The starting design was an antibody Fv modelled against the putative catalytic core domain of a MazG NTP pyrophosphohydrolase. Its light chain lay along a target helix, while its heavy chain reached a neighbouring helix end and loop. Nothing was measured: all structures and binding effects were computed.

Target: MTIKKLQDTAFANALKHGFHHKNQNIGEMLMLIVSELSEALEADRKNKHADLKKYNAGIATYNGESESQDKSTFEFFVKDTFEDELADVVIRVADLCGYLDIDLESHIKAKMRYNESRPHKHGKEY

Starting design: VH: QVQLVQSGAEVKKPGSSVKVSCKASGGTFSNLIIHWVRQAPGQGLEWIGRINVLYNTTNYNQKFKGRATITADKSTSTAYMELSSLRSEDTAVYYCARFGIGRSGEDAYWGQGTLVTVSS VL: QIQLTQSPSSLSASVGDRVTITCSASSSVLLIYWYQQKPGKAPKAWIYYTNRLYSGVPSRFSGSGSGTDYTLTISSLQPEDFATYYCQQGESFIYTFGGGTKVEIK

In silico complex, binder last:
């Protein structure tokens, strides 16, 4: 999945579920991203980690035949973990870029190109 | 209320260029995404391209790359579409439009259309 | 670029009939928009985000679908619904329209 596809999907899902209306507060959208990072910090402190092997095995067992079983499988192995909160951050950033018509993929490529040109000792002492 | 008002009809010869204007009123122009769509007589709608005014970025239907140029002038709240190397099959009504996606919200508006006739 | 194929290209129906127009995409799309156009007029935005009606659009209109297959339905056709309907998508900053479906009352 490309960043373009991620952005399209995140934004479309937000729209389908009744998010984003005229004059939405960008500050509110940014603070929701901060809240996901706070949840990730809390999950790290509690040593809460996802088990993708068990999640994938559970999904493959019933082949997605039940929405209830899909939901339960996610809730048992992934929900509210450190990894899940990080995924939420990325999804929310992609959604925000969709809302603002920002080409996130092109911006990431440009920044990565810039970072490759930096001296090896980029991260100096505080 | 946002309105899009386009320039008047034009008659052009093959090989020339046309520049159609689209003046926006009743909103914040710098936040607009302006699309250009054409319709040949008796035919369907064909997307030409768009401009994001805030970022001054454009995207084009591949069919029109190299011939279409979309620009915006923030000081006059006006978007432009220029089509070069005109042919008879470019005869169409040209619309500017807002599709009401993203920050633009649910506000969707189309201009009145500009007939461009290409004949020898 | 994603191609949208509308079916049928035209149809005739009686007042009160249920009318269904289809829009098929060449690859999966996430959202479809619908426009109504009457002869000699600019298109009007009709349905956004697949299934949401623009303000002023009668409740007899509905939209549905996912993946490659989308529909516009008129539950009880009225004389003022005579028009051409276009579907549209705009993924990754590139937009395409379907070929249109002309609805005639008769």
């Amino acid at each position: 999945m490309t960043i373009k596809k991620l952005q399209d999907t995140a934004f479309a899902n937000a729209l389908k579920h009744g998010f984003h209306h005229k004059n939405q507060n960008i500050g509110e959208m940014l603070m929701l991203i901060v809240s996901e990072l706070s949840e990730a910090l809390e999950a790290d402190r509690k040593n809460k980690h996802a088990d993708l092997k068990k999640y994938n095995a559970g999904i493959a067992t019933y082949n997605g035949e039940s929405e209830s079983q899909d939901k339960s499988t996610f809730e048992f192995f992934v929900k509210d973990t450190f990894e899940d909160e990080l995924a939420d951050v990325v999804i929310r950033v992609a959604d925000l870029c969709g809302y603002l018509d920002i080409d996130l993929e092109s911006h990431i490529k440009a920044k990565m190109r810039y970072n490759e040109s930096r001296p090896h000792k980029h991260g100096k002492e505080y | 209320q946002v309105q899009l008002v386009q320039s008047g009809a034009e008659v052009k010869k093959p090989g020339s260029s046309v520049k159609v204007s689209c003046k926006a009123s009743g909103g914040t122009f710098s936040n607009l995404i302006i699309h250009w769509v054409r319709q040949a007589p008796g035919q369907g709608l064909e997307w030409i391209g768009r401009i994001n005014v805030l970022y001054n970025t454009t995207n084009y239907n591949q069919k029109f790359k190299g011939r279409a140029t979309i620009t915006a002038d923030k000081s006059t709240s006006t978007a432009y579409m220029e089509l070069s190397s005109l042919r008879s099959e470019d005869t169409a009504v040209y619309y500017c439009a807002r599709f009401g996606i993203g920050r633009s919200g649910e506000d969707a508006y189309w201009g009145q259309g500009t007939l461009v006739t290409v004949s020898s | 670029q994603i191609q949208l194929t509308q079916s049928p290209s035209s149809l005739s129906a009686s007042v009160g009939d249920r009318v269904t127009i289809t829009c098929s995409a060449s690859s999966s799309v996430l959202l479809i928009y619908w426009y109504q156009q009457k002869p000699g007029k600019a298109p009007k935005a009709w349905i956004y985000y697949t299934n949401r009606l623009y303000s002023g659009v009668p409740s007899r209109f509905s939209g549905s679908g996912s993946g490659t297959d989308y529909t516009l339905t008129i539950s009880s056709l009225q004389p003022e619904d005579f028009a051409t309907y276009y579907c549209q998508q705009g993924e990754s900053f590139i937009y395409t329209f379907g070929g249109g479906t002309k609805v005639e009352i008769k």

Numbering runs sequentially along each chain. H: and L: mark the heavy and light chains, and unprefixed residues belong to the target.

L:Leu30, L:Leu31 and L:Tyr49 covered the helix around Ala12 and Leu15. H:Ile33, H:Arg50, H:Asn52 and L:Phe93 surrounded the loop residue Asp101, and H:Arg103 rested against Tyr99.

## Design 1

Serine in place of H:Gly102, with arginine in place of both L:Leu31 and L:Tyr49, was predicted to impair binding severely. Both light-chain residues had leaned on Leu15, a nonpolar surface that probably suits charged groups poorly. The variant could not be placed reliably, leaving its contacts unknown.

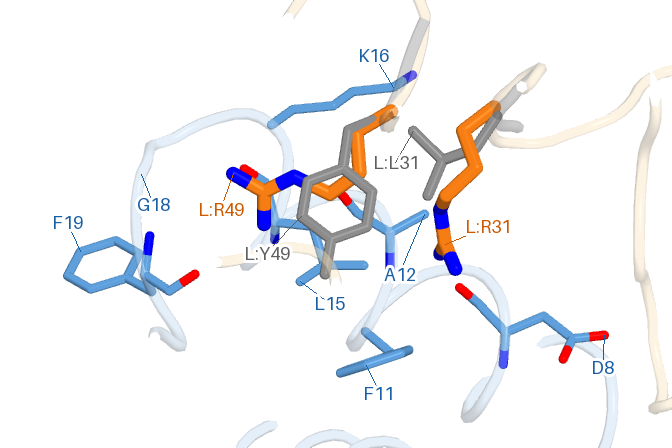
Arginines at L:31 and L:49 (orange, old side chains gray) are overlaid on the baseline pose near target Ala12, Leu15 and Lys16 (blue). These views use one predicted model apiece and draw its polar contacts as dashes; a bond that most other predictions lack is treated as absent in the text.

## Design 2

With leucine in place of H:Asn52 and valine in place of L:Leu31, a much weaker binder was expected. No dependable structure emerged, but leucine cannot reproduce asparagine's hydrogen bond to Asp101, and valine might fall short of the helix.

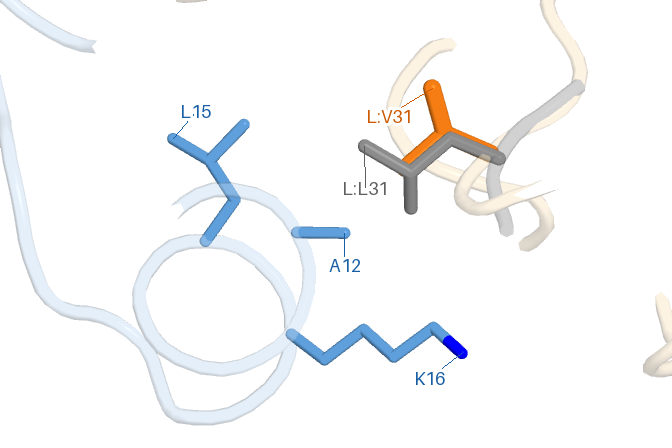
Valine at L:31 is overlaid near Ala12, Leu15 and Lys16.

## Design 3

Arginine in place of H:Asn52, isoleucine in place of H:Tyr55 and asparagine in place of L:Glu91 were predicted to impair binding sharply. The originals had hydrogen-bonded to Asp101, touched Ile102 and formed a salt bridge with Lys5, respectively. The new arrangement was uncertain, though arginine may have crowded the loop.

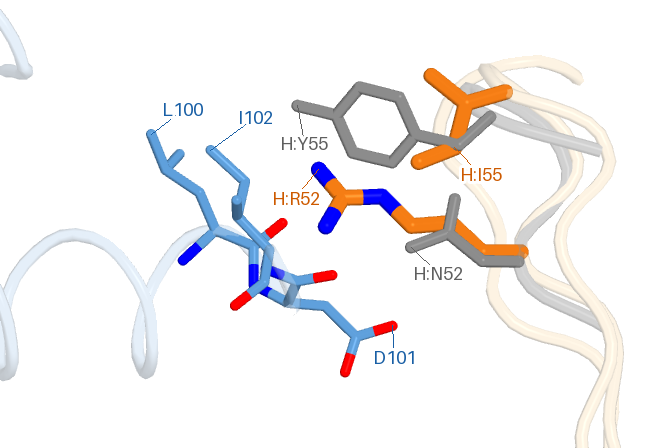
Arginine at H:52 and isoleucine at H:55 are overlaid beside Asp101 and Ile102.

## Design 4

This design put glutamine in place of both H:Asp107 and L:Leu31, and threonine in place of L:Arg52. It was expected to bind far more weakly. Neutral glutamine could not keep aspartate's salt bridge to Lys22, and was perhaps too polar for leucine's spot on the helix.

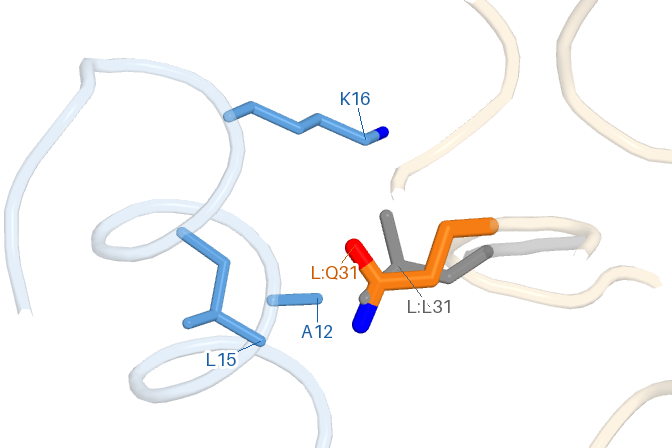
Glutamine at L:31 is superimposed near Ala12, Leu15 and Lys16.

## Design 5

Glycine in place of H:Tyr55, threonine in place of H:Arg103 and tyrosine in place of L:Ser92 greatly impaired predicted binding. The first two edits removed bulk that had met Ile102 and Tyr99. The third put a large ring where serine had hydrogen-bonded to Asp8. Any of them could have contributed.

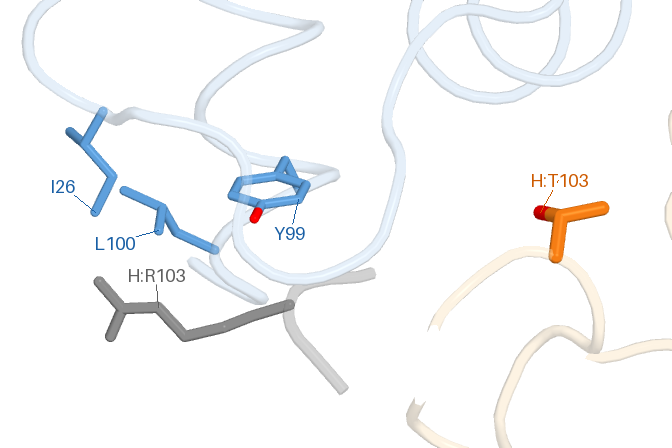
Threonine at H:103 is overlaid near Ile26, Tyr99 and Leu100.

## Design 6

Next came glutamate in place of H:Asp107, methionine in place of L:Tyr49 and tyrosine in place of L:Phe93, expected to give a far weaker binder. The old contacts did not readily explain such a cost for fairly conservative edits, although tyrosine's hydroxyl may have fitted badly where phenylalanine met Asp101 and Asp103.

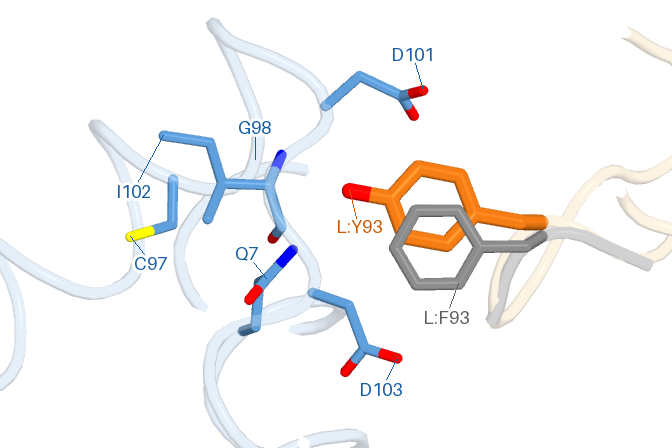
Tyrosine at L:93 is superimposed beside Asp101, Ile102 and Asp103.

## Design 7

Isoleucine in place of H:Thr28, serine in place of H:Arg103 and glycine in place of L:Ser92 were predicted to impair binding heavily. H:Thr28 had made no lasting contact, so suspicion fell on reduced packing against Tyr99 and the missing hydroxyl beside Asp8.

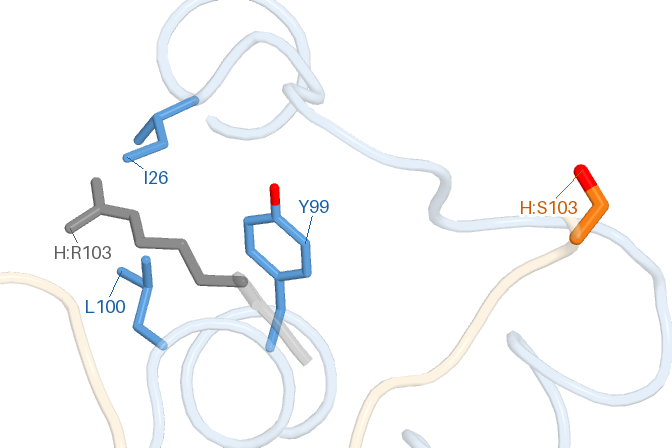
Serine at H:103 is overlaid near Ile26, Tyr99 and Leu100.

## Design 8

With arginine in place of H:Ile33 and lysine in place of H:Arg103, binding was expected to be much weaker. Asp101, which isoleucine had touched, already paired with H:Arg50, so another arginine may have crowded it. Lysine kept the charge beside Tyr99 but lacked arginine's flat guanidinium group.

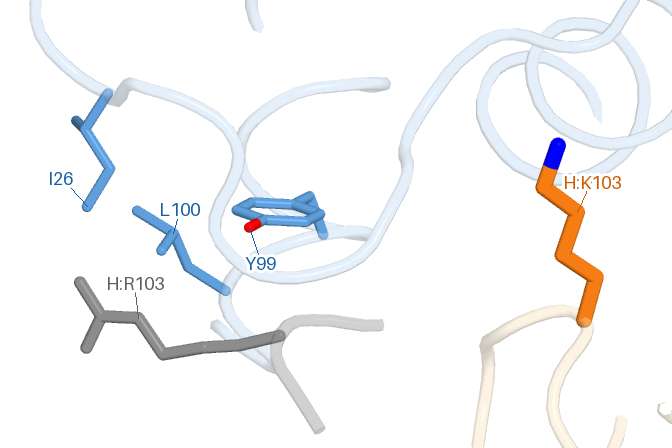
Lysine at H:103 is superimposed near Ile26, Tyr99 and Leu100.

## Design 9

Valine in place of H:Ile101, aspartate in place of H:Gly102 and phenylalanine in place of L:Tyr49 were predicted to impair binding greatly. Both heavy-chain residues had only grazed Phe11. A carboxylate may have been unwelcome near that ring, though no trustworthy pose was available to check.

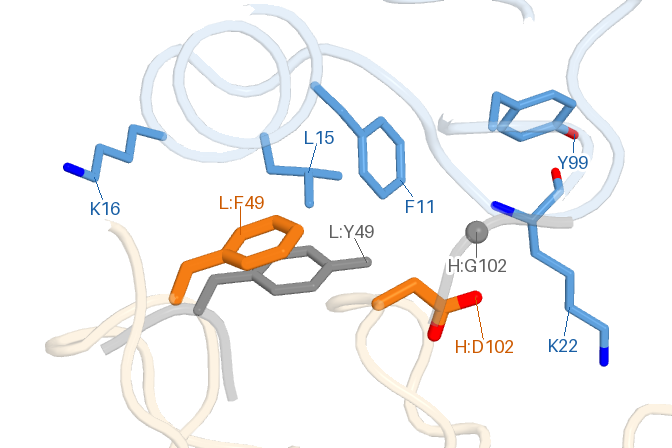
Phenylalanine at L:49 and aspartate at H:102 are overlaid near Phe11, Leu15 and Tyr99.

## Design 10

Combining asparagine in place of H:Arg103, phenylalanine in place of L:Leu31 and glutamate in place of L:Tyr54 was expected to make a much weaker binder. L:Tyr54 had no regular target partner, making lost reach at Tyr99 or excess bulk against the helix likelier causes.

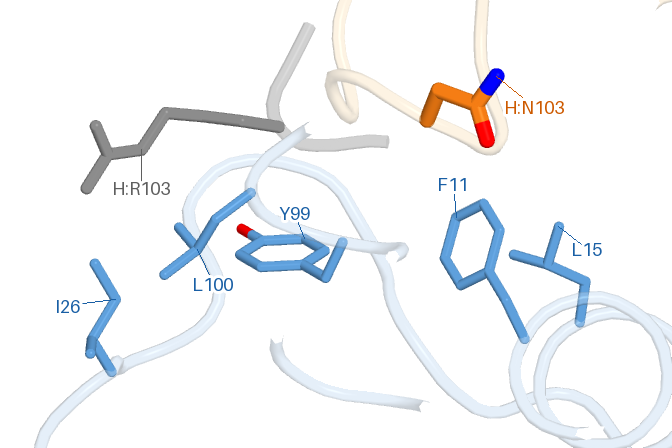
Asparagine at H:103 is overlaid near Ile26, Tyr99 and Leu100.

## Design 11

Threonine in place of H:Arg103, isoleucine in place of L:Leu30 and phenylalanine in place of L:Leu31 severely impaired predicted binding. Both leucines had fitted against Ala12, and their replacements were still hydrophobic but differently shaped. Shape may have mattered, or shortening H:Arg103 may have been enough.

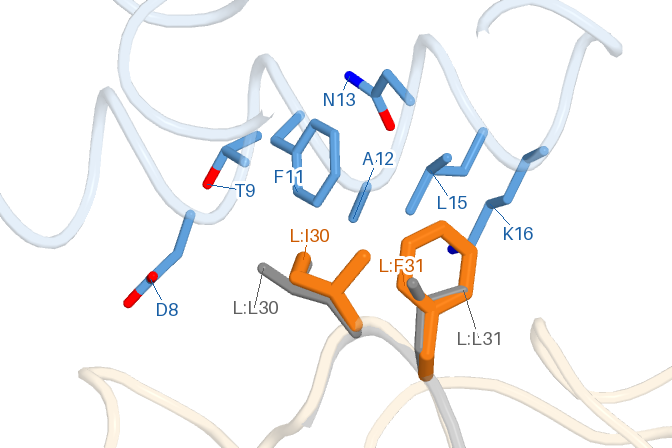
Isoleucine at L:30 and phenylalanine at L:31 are superimposed near Thr9, Ala12 and Leu15.

## Design 12

With glutamine in place of H:Gly105 and glycine in place of L:Arg52, the Fv was expected to be a weaker binder. Its placement was unresolved. The edits removed a side chain that had hydrogen-bonded to the Lys16 backbone and added bulk near Lys22, either of which could have hurt.

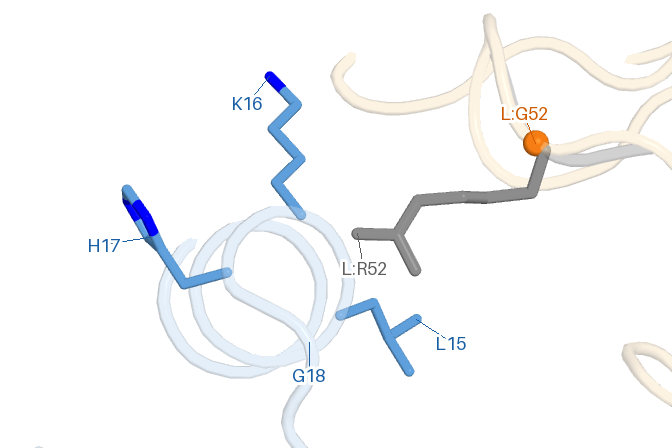
Glycine at L:52 is overlaid beside Leu15, Lys16 and His17.

## Design 13

Arginine in place of H:Gly102, tyrosine in place of H:Ser104 and proline in place of H:Gly105, all in CDR-H3, were predicted to improve binding. This became the baseline.

Where glycine had merely brushed the target, H:Arg102 lay against Phe11 and Tyr99, formed a salt bridge with Asp8 and hydrogen-bonded to the Gly98 backbone. Arginine's long stem and charged tip plausibly suited this mix of rings and oxygens. H:Tyr104 skimmed Asn23, while H:Pro105 had no lasting contact but may have stiffened the loop.

Elsewhere, H:Arg103 reached Ile26, and L:Leu31 and L:Tyr49 reached Phe11. H:Asp107 lost its salt bridge to Lys22, and L:Leu31 left Ala12. No edit was tested alone, so the credit stayed shared.

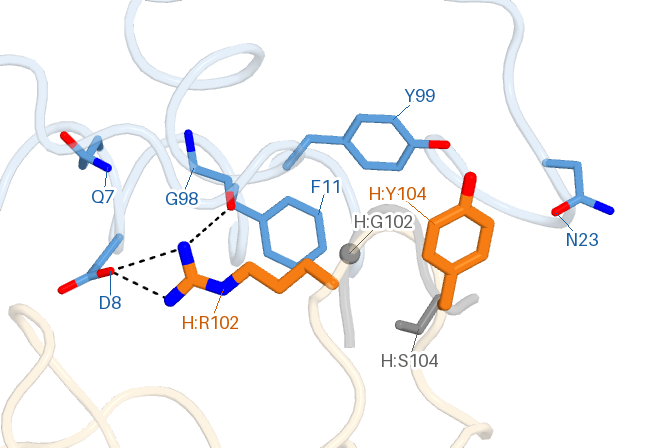
Arginine at H:102 and tyrosine at H:104 appear with Asp8, Phe11, Asn23, Gly98 and Tyr99.

## Design 14

On that baseline, serine in place of H:Ile101, asparagine in place of H:Arg103 and tyrosine in place of L:Arg52 were expected to give a far weaker binder. The new pose was unreliable. Of the replaced residues, only H:Arg103 had been closely engaged, lying across Ile26, Tyr99 and Leu100, a span asparagine probably could not cover.

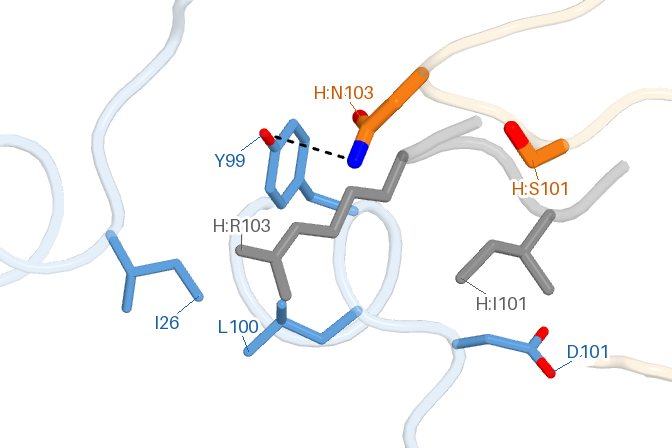
Asparagine at H:103 and serine at H:101 appear with Ile26, Tyr99, Leu100 and Asp101.

## Design 15

Serine in place of H:Ile101 and tyrosine in place of L:Arg52 returned, now with glutamine in place of L:Glu91. The set was predicted to improve binding and was carried forward.

Glutamate had paired with Lys5 but sat near the like charge of Asp8. Glutamine gave up the salt bridge and lightly touched Asp8, presumably easing repulsion. Neither of the other new residues held a steady contact. H:Tyr55 gained Asp101, while H:Arg103 slipped from Ile26 and L:Leu31 from Phe11. The result also cast further suspicion on replacing H:Arg103 in the previous design, without isolating it.

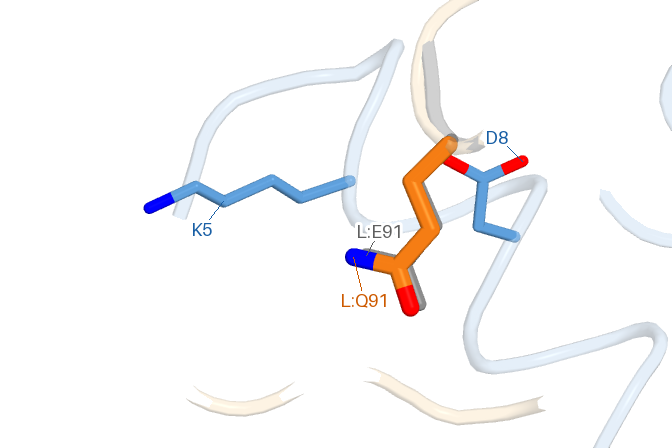
Glutamine at L:91 is shown with Lys5 and Asp8.

## Design 16

With lysine in place of H:Gly100 and leucine in place of L:Ile32, a stronger binder was expected, and both edits were kept. Neither position consistently touched the target before or after, suggesting an indirect effect on CDR-H3 and CDR-L1.

Neighbouring L:Leu31 regained Phe11 and Ala12, and L:Tyr52 met His21. Meanwhile L:Tyr49 left Phe11 and H:Arg102 let go of Asp8, so that salt bridge appeared dispensable.

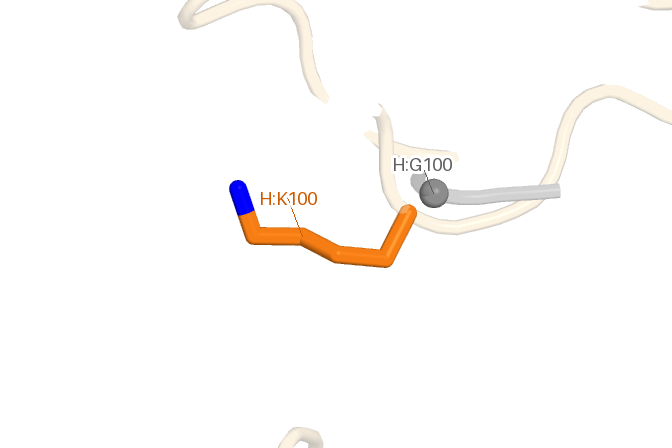
Lysine at H:100 is shown, with no target residue near enough to draw.

## The final design

Design 16 was the best overall and was expected to be a far stronger binder than the start. It combined the edits of designs 13, 15 and 16.

Final design: VH: QVQLVQSGAEVKKPGSSVKVSCKASGGTFSNLIIHWVRQAPGQGLEWIGRINVLYNTTNYNQKFKGRATITADKSTSTAYMELSSLRSEDTAVYYCARFKSRRYPEDAYWGQGTLVTVSS VL: QIQLTQSPSSLSASVGDRVTITCSASSSVLLLYWYQQKPGKAPKAWIYYTNYLYSGVPSRFSGSGSGTDYTLTISSLQPEDFATYYCQQGQSFIYTFGGGTKVEIK

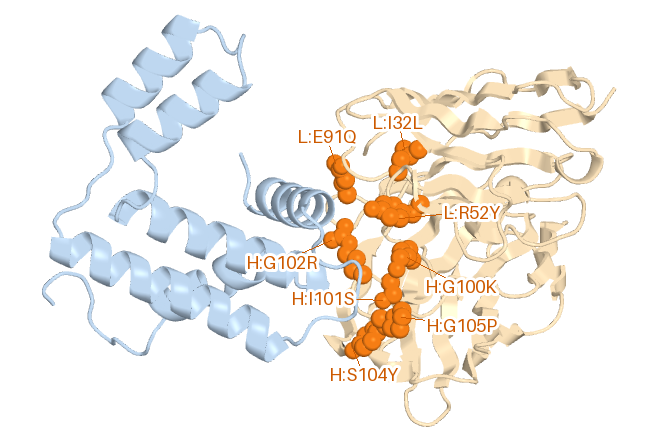
The final complex shows the target in pale blue, the binder in pale orange and side chains changed from the start as orange spheres.

## What this target wants

Along the helix bearing Phe11, Ala12 and Leu15, the predictions favored fitted hydrophobic cover from L:Leu30, L:Leu31 and L:Tyr49. Beside Asp8 they favored neutral polar residues, L:Gln91 and L:Ser92. The Asp101 loop took a salt bridge from H:Arg50, a hydrogen bond from H:Asn52 and packing from H:Ile33, H:Tyr55 and L:Phe93. In CDR-H3, long arginines served best, with H:Arg102 at Phe11 and Gly98 and H:Arg103 across Ile26, Tyr99 and Leu100.

Because edits always came in groups, the cautions are inferences. Every design that replaced H:Arg103 or L:Leu31 was predicted to bind far more weakly, even with similar side chains. The predictions favored leaving both alone, keeping charged replacements off the Leu15 patch and avoiding an acid beside Asp8.